# Interface chemistry of a minibinder against a CMP/dCMP-type deaminase

The target is a CMP/dCMP-type deaminase domain-containing protein, modelled with this sequence: MPNKKNRVSWTEYFMNIAHEVATRSTCSRKAVGAVIAREKTILSTGYNGSIKSADHCDDAGHEMENDHCVRTIHAEANAIVQAARHGIRIENSEIYVTASPCYDCFKMIANSGINKIYFGEFYRDERIIAHAKKLGIQLSDLSK

The starting design is a 93-residue minibinder: DPDLSPEILEAVRAVIRRADRALEEHRRRYGDRPAERGPERQLAHALYIAAMALVYMGRDEELIRALLDRARELARRGIITEEDLREVLDAVR

Structure prediction before any mutation:
């Protein structure tokens, strides 16, 4: 196709950045990255990490919920609190997460005023689907 | 449990330090009088986020107490609104 340029879409662009953020993860089980953006501007990023060490995540198998170790900070929560730390407002923004949020992170996302969630890998927490619909929060699976 | 994420702890402590700086500047400028400027909306939002983090990501009762003490004093001095304070209090319930 003549003169075509391979320019990624904005949603692919931000998801690619979320994957790069995930490379900083300290979790031995699964690296997760998150990017919060509004009007094409990155507001915050976050990656998941182990509390103290990866051994705590492995040793805390009974504390696993929705494919995440509950003893680690989740990428989404980290991105949200870092924005708060730096005085950056995130209302009416969108979040890109390499894996679908657990229910606790979904609650933080909703209560922070983020109204669009894009995820790159599906985890089955059906509670987020029903609640996103009720709250008018867009929930989009980018793995397709 | 002292196993709260270092990132969460640092962010919450940073918000508390921002509150302390705001209280110190207010005292310096207004003494004991209420602030004559409008409320600090970004600080109020940061306090709310910090409260949510302490509830959803790992409770630390000393940090919760410290956060609430600052929110109450900020509201008393008019740096944040009474509605802002109520939201922070509700977040930690």
């Amino acid at each position: 196709m003549p003169n075509k340029k391979n320019r990624v879409s904005w949603t692919e662009y931000f998801m690619n950045i979320a994957h790069e953020v995930a490379t900083r993860s300290t979790c031995s089980r699964k690296a997760v990255g998150a990017v919060i953006a509004r009007e094409k501007t990155i507001l915050s990023t976050g990656y998941n990490g182990s509390i103290k060490s990866a051994d705590h995540c492995d040793d805390a198998g009974h504390e696993m919920e929705n494919d995440h170790c509950v003893r680690t900070i989740h990428a989404e929560a980290n991105a949200i609190v870092q924005a708060a730390r730096h005085g950056i407002r995130i209302e009416n923004s969108e979040i890109y997460v390499t894996a679908s949020p657990c229910y606790d992170c979904f609650k933080m996302i909703a209560n922070s005023g983020i109204n669009k969630i894009y995820f790159g890998e599906f985890y089955r927490d059906e509670r987020i689907i029903a609640h996103a619909k009720k709250l008018g929060i867009q929930l989009s699976d980018l793995s397709k | 449990d002292p196993d709260l994420s270092p990132e969460i702890l640092e962010a919450v402590r940073a918000v508390i330090r921002r509150a302390d700086r705001a209280l110190e500047e207010h005292r310096r400028r207004y003494g004991d009088r209420p602030a004559e400027r409008g409320p600090e909306r970004q600080l109020a939002h940061a306090l709310y986020i910090a409260a949510m983090a302490l509830v959803y990501m790992g409770r630390d009762e000393e940090l919760i107490r410290a956060l609430l003490d600052r929110a109450r004093e900020l509201a008393r001095r008019g740096i944040i609104t009474e509605e802002d304070l109520r939201e922070v209090l509700d977040a930690v319930r």

The site is a hydrophobic surface bordered by charged residues. At the start, binder helix 1 lies against target Ile73, Val81 and Arg85, while helix 2 covers target Ala77, Ile80, Ala84 and Met108. Every structure and effect described here is predicted, and none rests on a binding measurement.

Each design is made from, and compared with, the best one so far, called the baseline. Edited residues always belong to the binder, and their partners to the target.

## The rim of the helical interface

The first design carries Glu7→Asp in helix 1, where the glutamate only grazes target Ile73, Asn78 and Gln82. The edit is predicted to be damaging, and no reliable binding pose emerges. Since the charge is unchanged, aspartate's shorter reach or lower helix propensity may be responsible.

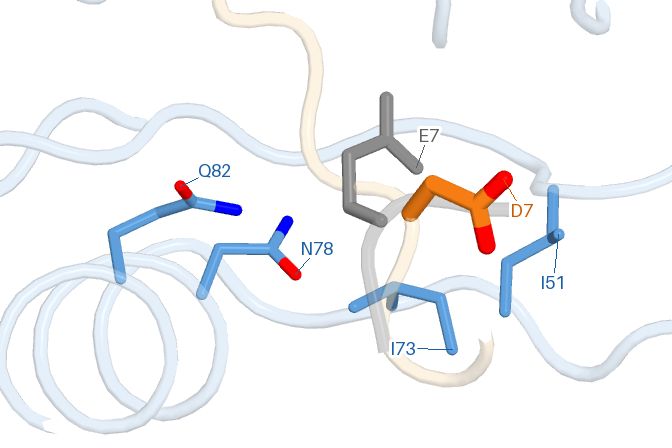
Glu7→Asp, with the old side chain in gray, the new one in orange, and target Ile51, Ile73, Asn78 and Gln82 in blue. Dashes in these pictures mark polar contacts in a single prediction; the description keeps to bonds found in a majority of the models.

Arg18→Tyr + Gln42→His + Ile49→Leu + Met52→Arg spans both helices. Arg18 hydrogen-bonds to the backbone of target Ala84, Gln42 rests on Arg89, Ile49 covers Ile80, Val81 and Ala84, and Met52 meets Met108 and Asn111. The modelled interface deteriorates, leaving the binder's placement uncertain. A charge beside target Met108 could be costly, but the four effects cannot be separated.

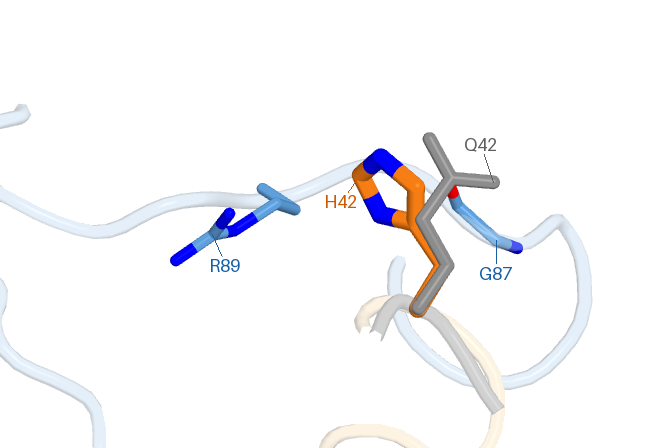
Gln42→His, overlaid on the earlier pose, beside target Gly87 and Arg89.

His45→Ile replaces a helix 2 residue in light contact with target Glu91 and Ser112. This is predicted to be damaging, and the complex is poorly defined. A branched hydrophobic group may suit these polar neighbours badly, although such faint contacts explain little.

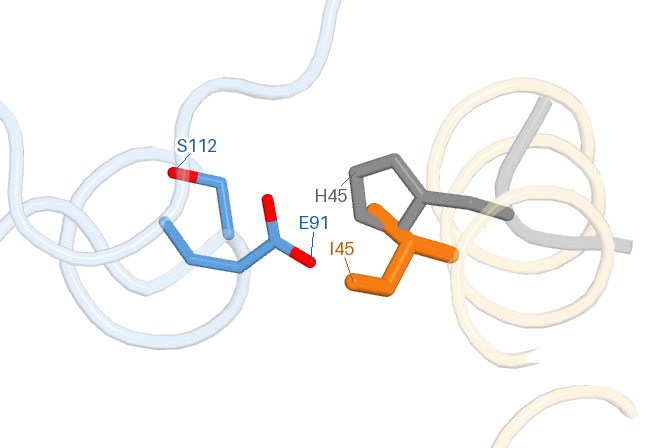
His45→Ile beside target Glu91 and Ser112.

## The face around target Val81 and Met108

In Ser5→Val + Met52→Asn + Tyr56→Trp, the serine being replaced touches target Ile73, the methionine Met108 and Asn111, and the tyrosine Lys107 and Met108. Here the modelled interface deteriorates, with no dependable pose. Disturbed packing around target Met108 is one possible cause, though no edit is isolated.

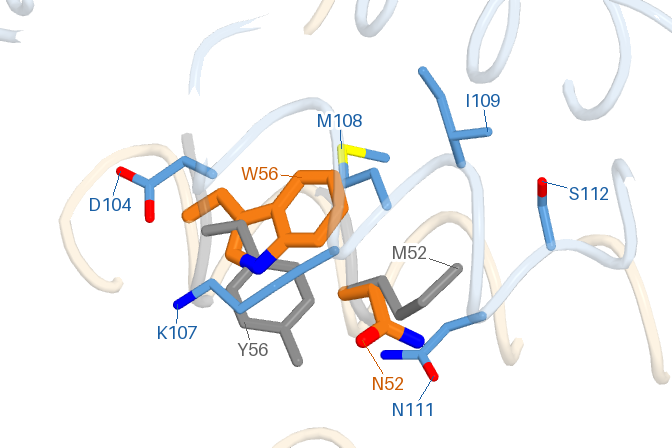
Tyr56→Trp and Met52→Asn, overlaid on the earlier pose, with target Asp104, Lys107, Met108, Ile109, Asn111 and Ser112.

The next design is Glu7→Lys + Ala11→Val + Arg18→Ile + Tyr56→Lys. Glu7 brushes the target near Gln82, Ala11 sits against Val81 and Arg85, Arg18 bonds to the Ala84 backbone, and Tyr56 lies on Lys107 and Met108. The combination is predicted to be damaging and gives no trustworthy arrangement. The new lysines may be repelled by target Arg85 and Lys107, and an isoleucine side chain cannot supply the arginine's hydrogen bond.

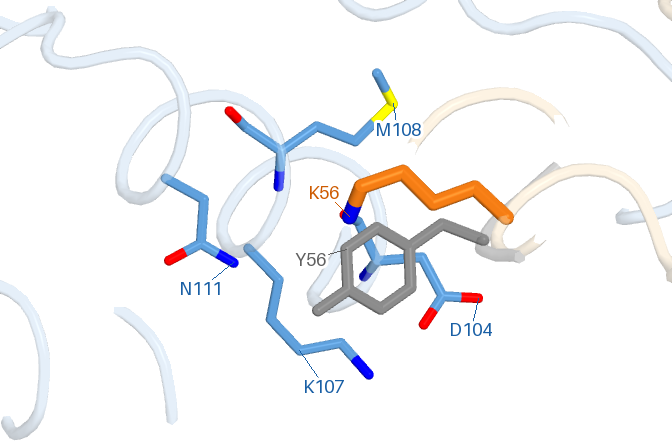
Tyr56→Lys, overlaid on the earlier pose, with target Asp104, Lys107, Met108 and Asn111.

Met52→Tyr alone puts an aromatic ring where methionine meets target Met108 and Asn111. The modelled interface deteriorates, and the binder finds no convincing position. In these surroundings, a rigid ring may not fit the space that a flexible chain occupies.

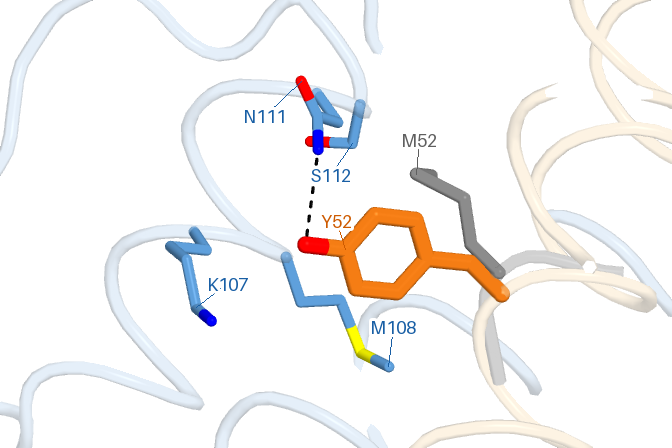
Met52→Tyr with target Lys107, Met108, Asn111 and Ser112.

Asp3→Ser + Glu7→Asp + Ile49→Met involves the N-terminal loop, where Asp3 touches target Ile51 and forms a salt bridge with Arg71. Glu7 is peripheral, whereas Ile49 covers target Ile80, Val81 and Ala84. Together the edits are predicted to be damaging, with the pose unresolved. Removing the bridging carboxylate may contribute, but Glu7→Asp is already unfavorable alone.

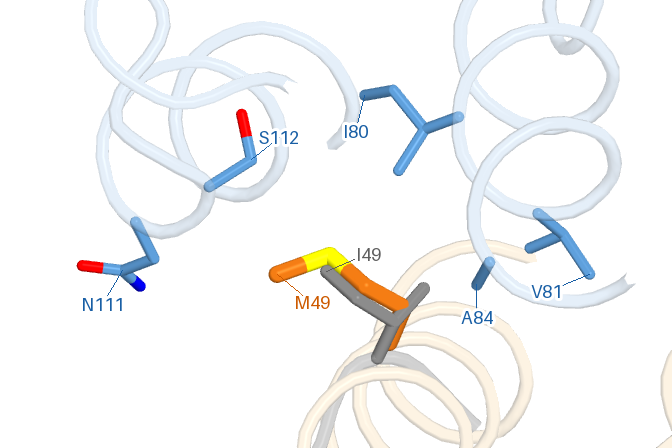
Ile49→Met with target Ile80, Val81, Ala84, Asn111 and Ser112.

Glu7→Gln + Glu10→Gly + Ala11→Ile is confined to helix 1. Glu7 skims target Gln82 and its neighbours, Glu10 pairs with Arg85, and Ala11 fits against Val81 and Arg85. The modelled interface deteriorates and yields no reliable contacts. Glycine may loosen the helix as well as removing a salt bridge, and isoleucine may crowd the alanine's niche.

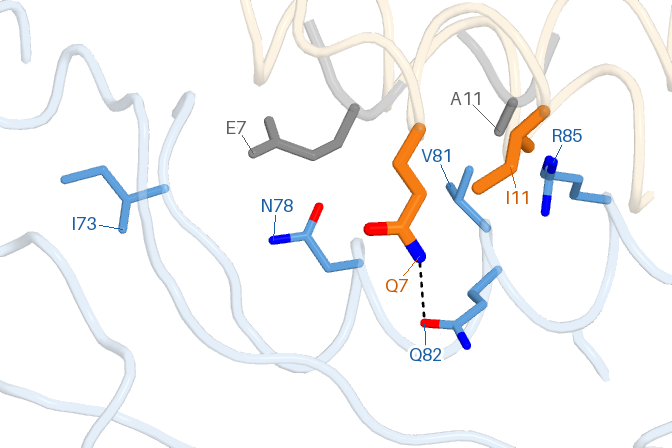
Ala11→Ile and Glu7→Gln with target Ile73, Asn78, Val81, Gln82 and Arg85.

His45→Ala + Ala46→Asp + Ile49→Thr + Met52→Tyr is confined to helix 2. His45 skims target Glu91 and Ser112, Ala46 touches Ala84, Ile49 covers Ile80, Val81 and Ala84, and Met52 meets Met108 and Asn111. The modelled interface improves greatly, and all four edits enter the baseline.

The binder shifts its pose. Ala45 lightly touches target Asn111 and Ser112, Asp46 and Thr49 keep their predecessors' partners, and Tyr52 lies on Asp104 and Met108. Binder Pro2 now reaches target Thr26, and binder Leu4 meets target Tyr47 and Gly49. In exchange, binder Ser5 leaves Ile73, Tyr56 leaves Lys107, and Glu10 loses its salt bridge to Arg85. Because Met52→Tyr is unfavorable alone, the smaller residues at 45 and 49 may let the helix settle where the ring fits, but the credit belongs to the group.

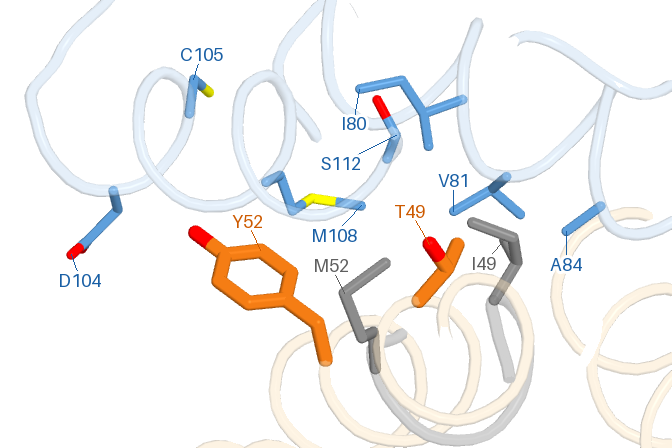
Ile49→Thr and Met52→Tyr with target Ile80, Val81, Ala84, Asp104, Cys105, Met108 and Ser112.

Ser5→Asp + Tyr52→His + Tyr56→Ser starts from this new arrangement. Ser5 hydrogen-bonds to the backbone of target Lys52, binder Tyr52 covers Asp104 and Met108, and Tyr56 rests on Ile73 and Ala77. The set is predicted to be severely damaging.

Asp5 has no stable partner, His52 keeps both of the tyrosine's, and Ser56 retains only Ile73. The pose moves, bringing binder Ala45 against target Asn111 but breaking Pro2's contact with Thr26 and the hydrogen bonds from Leu4 and Arg18 to the target backbone. Smaller side chains and the loss of the serine's bond may together unseat the binder.

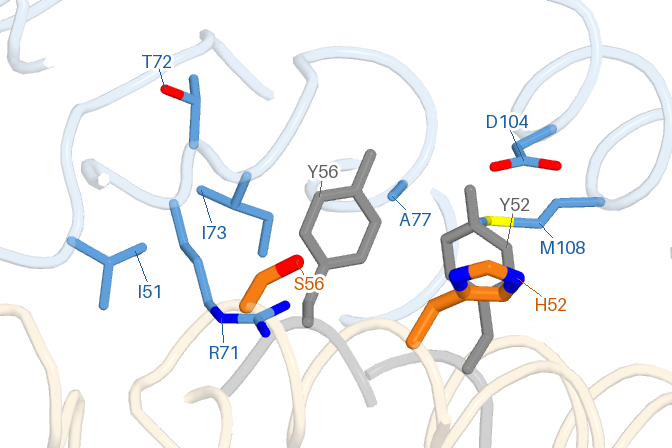
Tyr56→Ser and Tyr52→His with target Ile51, Arg71, Thr72, Ile73, Ala77, Asp104 and Met108.

## The binder's N terminus and the far end of helix 2

Asp1→Arg reverses the charge of a terminal residue that has no persistent target contact. The modelled interface deteriorates sharply, leaving no credible pose. The contacts do not explain this result.

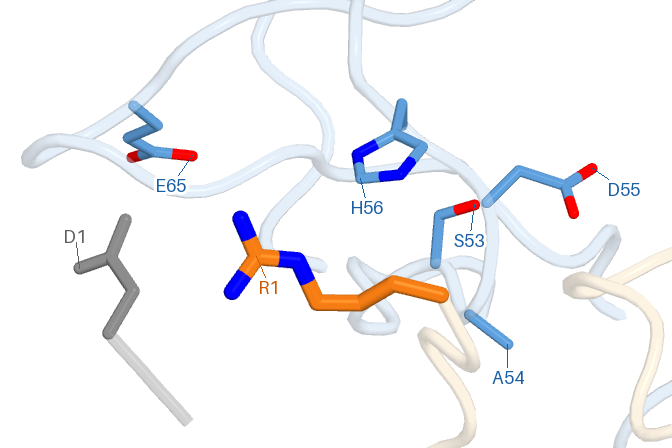
Asp1→Arg, overlaid on the earlier pose, with target Ser53, Ala54, Asp55, His56 and Glu65.

In Glu10→Arg + Tyr56→Ser + Met57→Leu, the outgoing glutamate lies against target Arg85, the tyrosine covers Ile73 and Ala77, and the methionine shares a backbone hydrogen bond with Ala54. This design is predicted to be strongly damaging, and its placement is uncertain. Repulsion between arginines and loss of aromatic packing are both plausible causes.

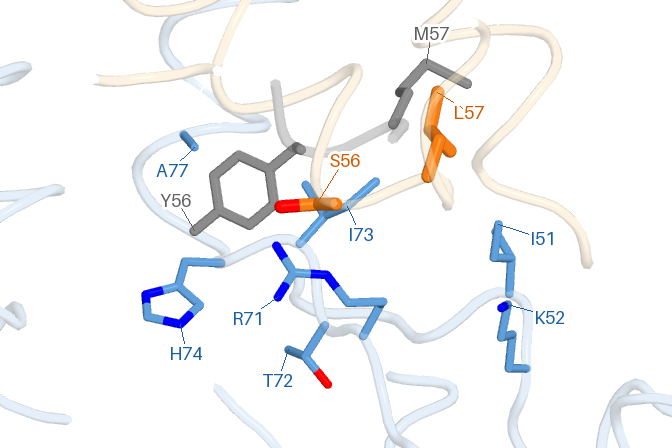
Tyr56→Ser and Met57→Leu with target Ile51, Lys52, Arg71, Thr72, Ile73, His74 and Ala77.

Arg18→Trp + Tyr48→Glu + Tyr52→His + Met57→Tyr follows. Arg18 and Met57 bond to the target backbone at Ala84 and Ala54, while binder Tyr48 and Tyr52 share target Met108 and touch Asn111 and Asp104, respectively. The modelled interface deteriorates greatly, without a dependable pose. Taking both tyrosines off Met108 may be the cause, though no single edit can be blamed.

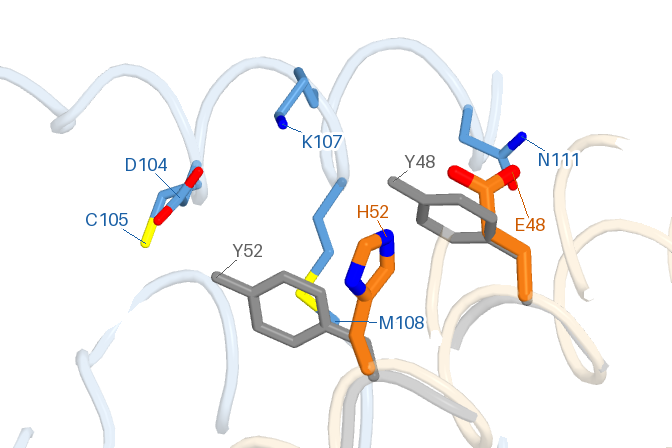
Tyr52→His and Tyr48→Glu, overlaid on the earlier pose, with target Asp104, Cys105, Lys107, Met108 and Asn111.

Leu4→Phe alters the start of helix 1, where leucine touches target Tyr47 and Gly49 and makes a backbone-to-backbone hydrogen bond with Ser50. The edit is predicted to be advantageous and is carried forward.

Phe4 keeps those contacts and adds target Ile73 and Asn78, suggesting that the ring fills space that leucine leaves open. Binder Glu7 gains a hydrogen bond to target Gln82, and both Glu7 and Glu10 form salt bridges with Arg85, although binder Ile8 and Ala11 lose touch with Val81.

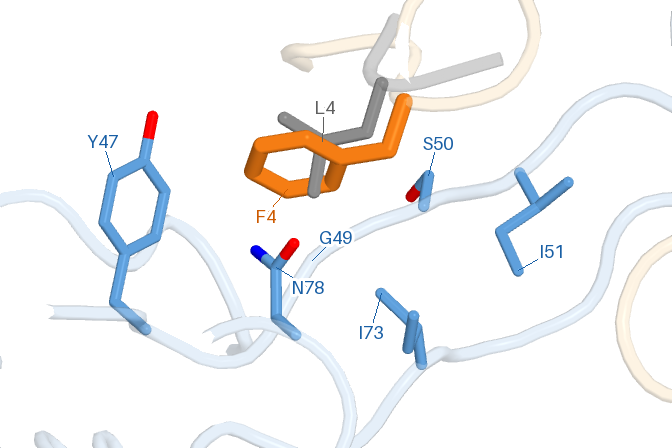
Leu4→Phe with target Tyr47, Gly49, Ser50, Ile51, Ile73 and Asn78.

Next comes Ile8→Thr + Gln42→Met + Tyr56→Thr. Ile8 and Tyr56 both cover target Ile51 and Ile73, with the tyrosine also reaching Ala77, while Gln42 rests on Arg89 and bonds to the Ile90 backbone. The edits are predicted to be highly damaging, and no well-defined complex results. The threonines probably cover less of the hydrophobic patch, and methionine lacks glutamine's hydrogen-bonding amide.

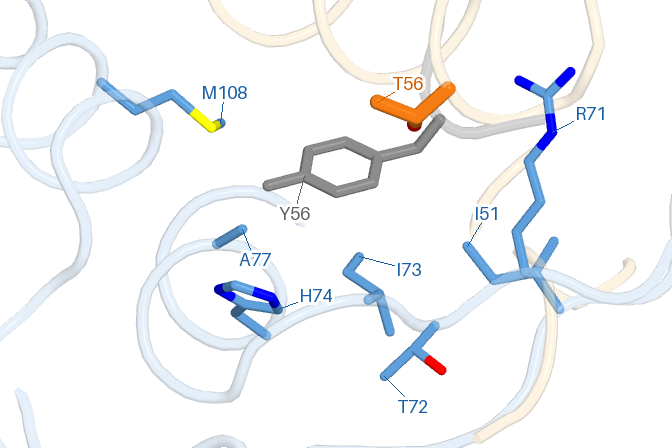
Tyr56→Thr, overlaid on the earlier pose, with target Ile51, Arg71, Thr72, Ile73, His74, Ala77 and Met108.

Pro2→Asp + Met57→Tyr + Gly58→Tyr changes the N-terminal loop, the end of helix 2 and the loop after it. Pro2 touches target Tyr47, Met57 bonds through its backbone to Ser53, and Gly58 grazes Ser53, Asp55 and Arg71. The modelled interface improves, making this the baseline.

Asp2 forms a salt bridge with target Arg24 and a hydrogen bond to Tyr47. Binder Tyr57 spreads over target Ile51, Thr72, Ile73 and Ala77, and Tyr58 also meets Ile51. Binder Tyr56 gives up Ile51 and Ile73, and Tyr52 loses a hydrogen bond to Asp104. The new charge pair and aromatic cover probably outweigh these losses, though their separate shares are unknown.

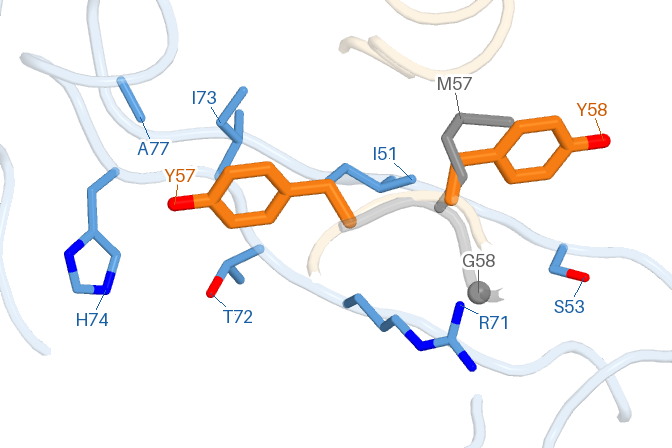
Met57→Tyr and Gly58→Tyr with target Ile51, Ser53, Arg71, Thr72, Ile73, His74 and Ala77.

## The interface as a whole

The best design carries Pro2→Asp + Leu4→Phe + His45→Ala + Ala46→Asp + Ile49→Thr + Met52→Tyr + Met57→Tyr + Gly58→Tyr. Its interface is predicted with confidence and improves greatly on the start.

Its sequence is: DDDFSPEILEAVRAVIRRADRALEEHRRRYGDRPAERGPERQLAADLYTAAYALVYYYRDEELIRALLDRARELARRGIITEEDLREVLDAVR

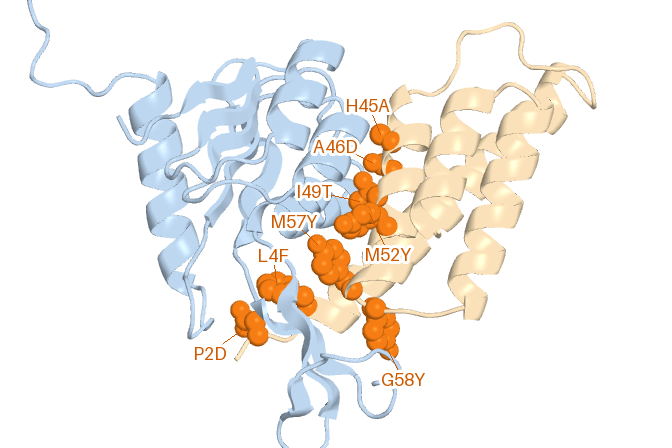
The final complex, with the target in pale blue, the binder in pale orange, and side chains that differ from the start as orange spheres.

The predictions favor aromatic cover on two parts of this target. Around its strands, binder Phe4 spans target Tyr47, Gly49, Ile73 and Asn78, the only gain traced to a single edit, while binder Ile8, Tyr57 and Tyr58 gather around target Ile51. On the helical face, binder Tyr48 and Tyr52 share target Met108. Tyr52 is favored as part of a set with the compact Ala45, Asp46 and Thr49, which face target Ser112, Ala84, Ile80 and Val81.

At the rim, the favored design places acidic Asp2 by target Arg24, and Glu7 and Glu10 by target Arg85. It also keeps polar Ser5, Arg18 and Gln42, which hydrogen-bond to the target backbone.

The predictions disfavor arginine at binder position 1 and, in the starting design, aspartate at 7, isoleucine at 45 and tyrosine at 52 on its own. With less certainty, because the edits come in groups, they also argue against shrinking the interface tyrosines or placing positive charge opposite target Arg85.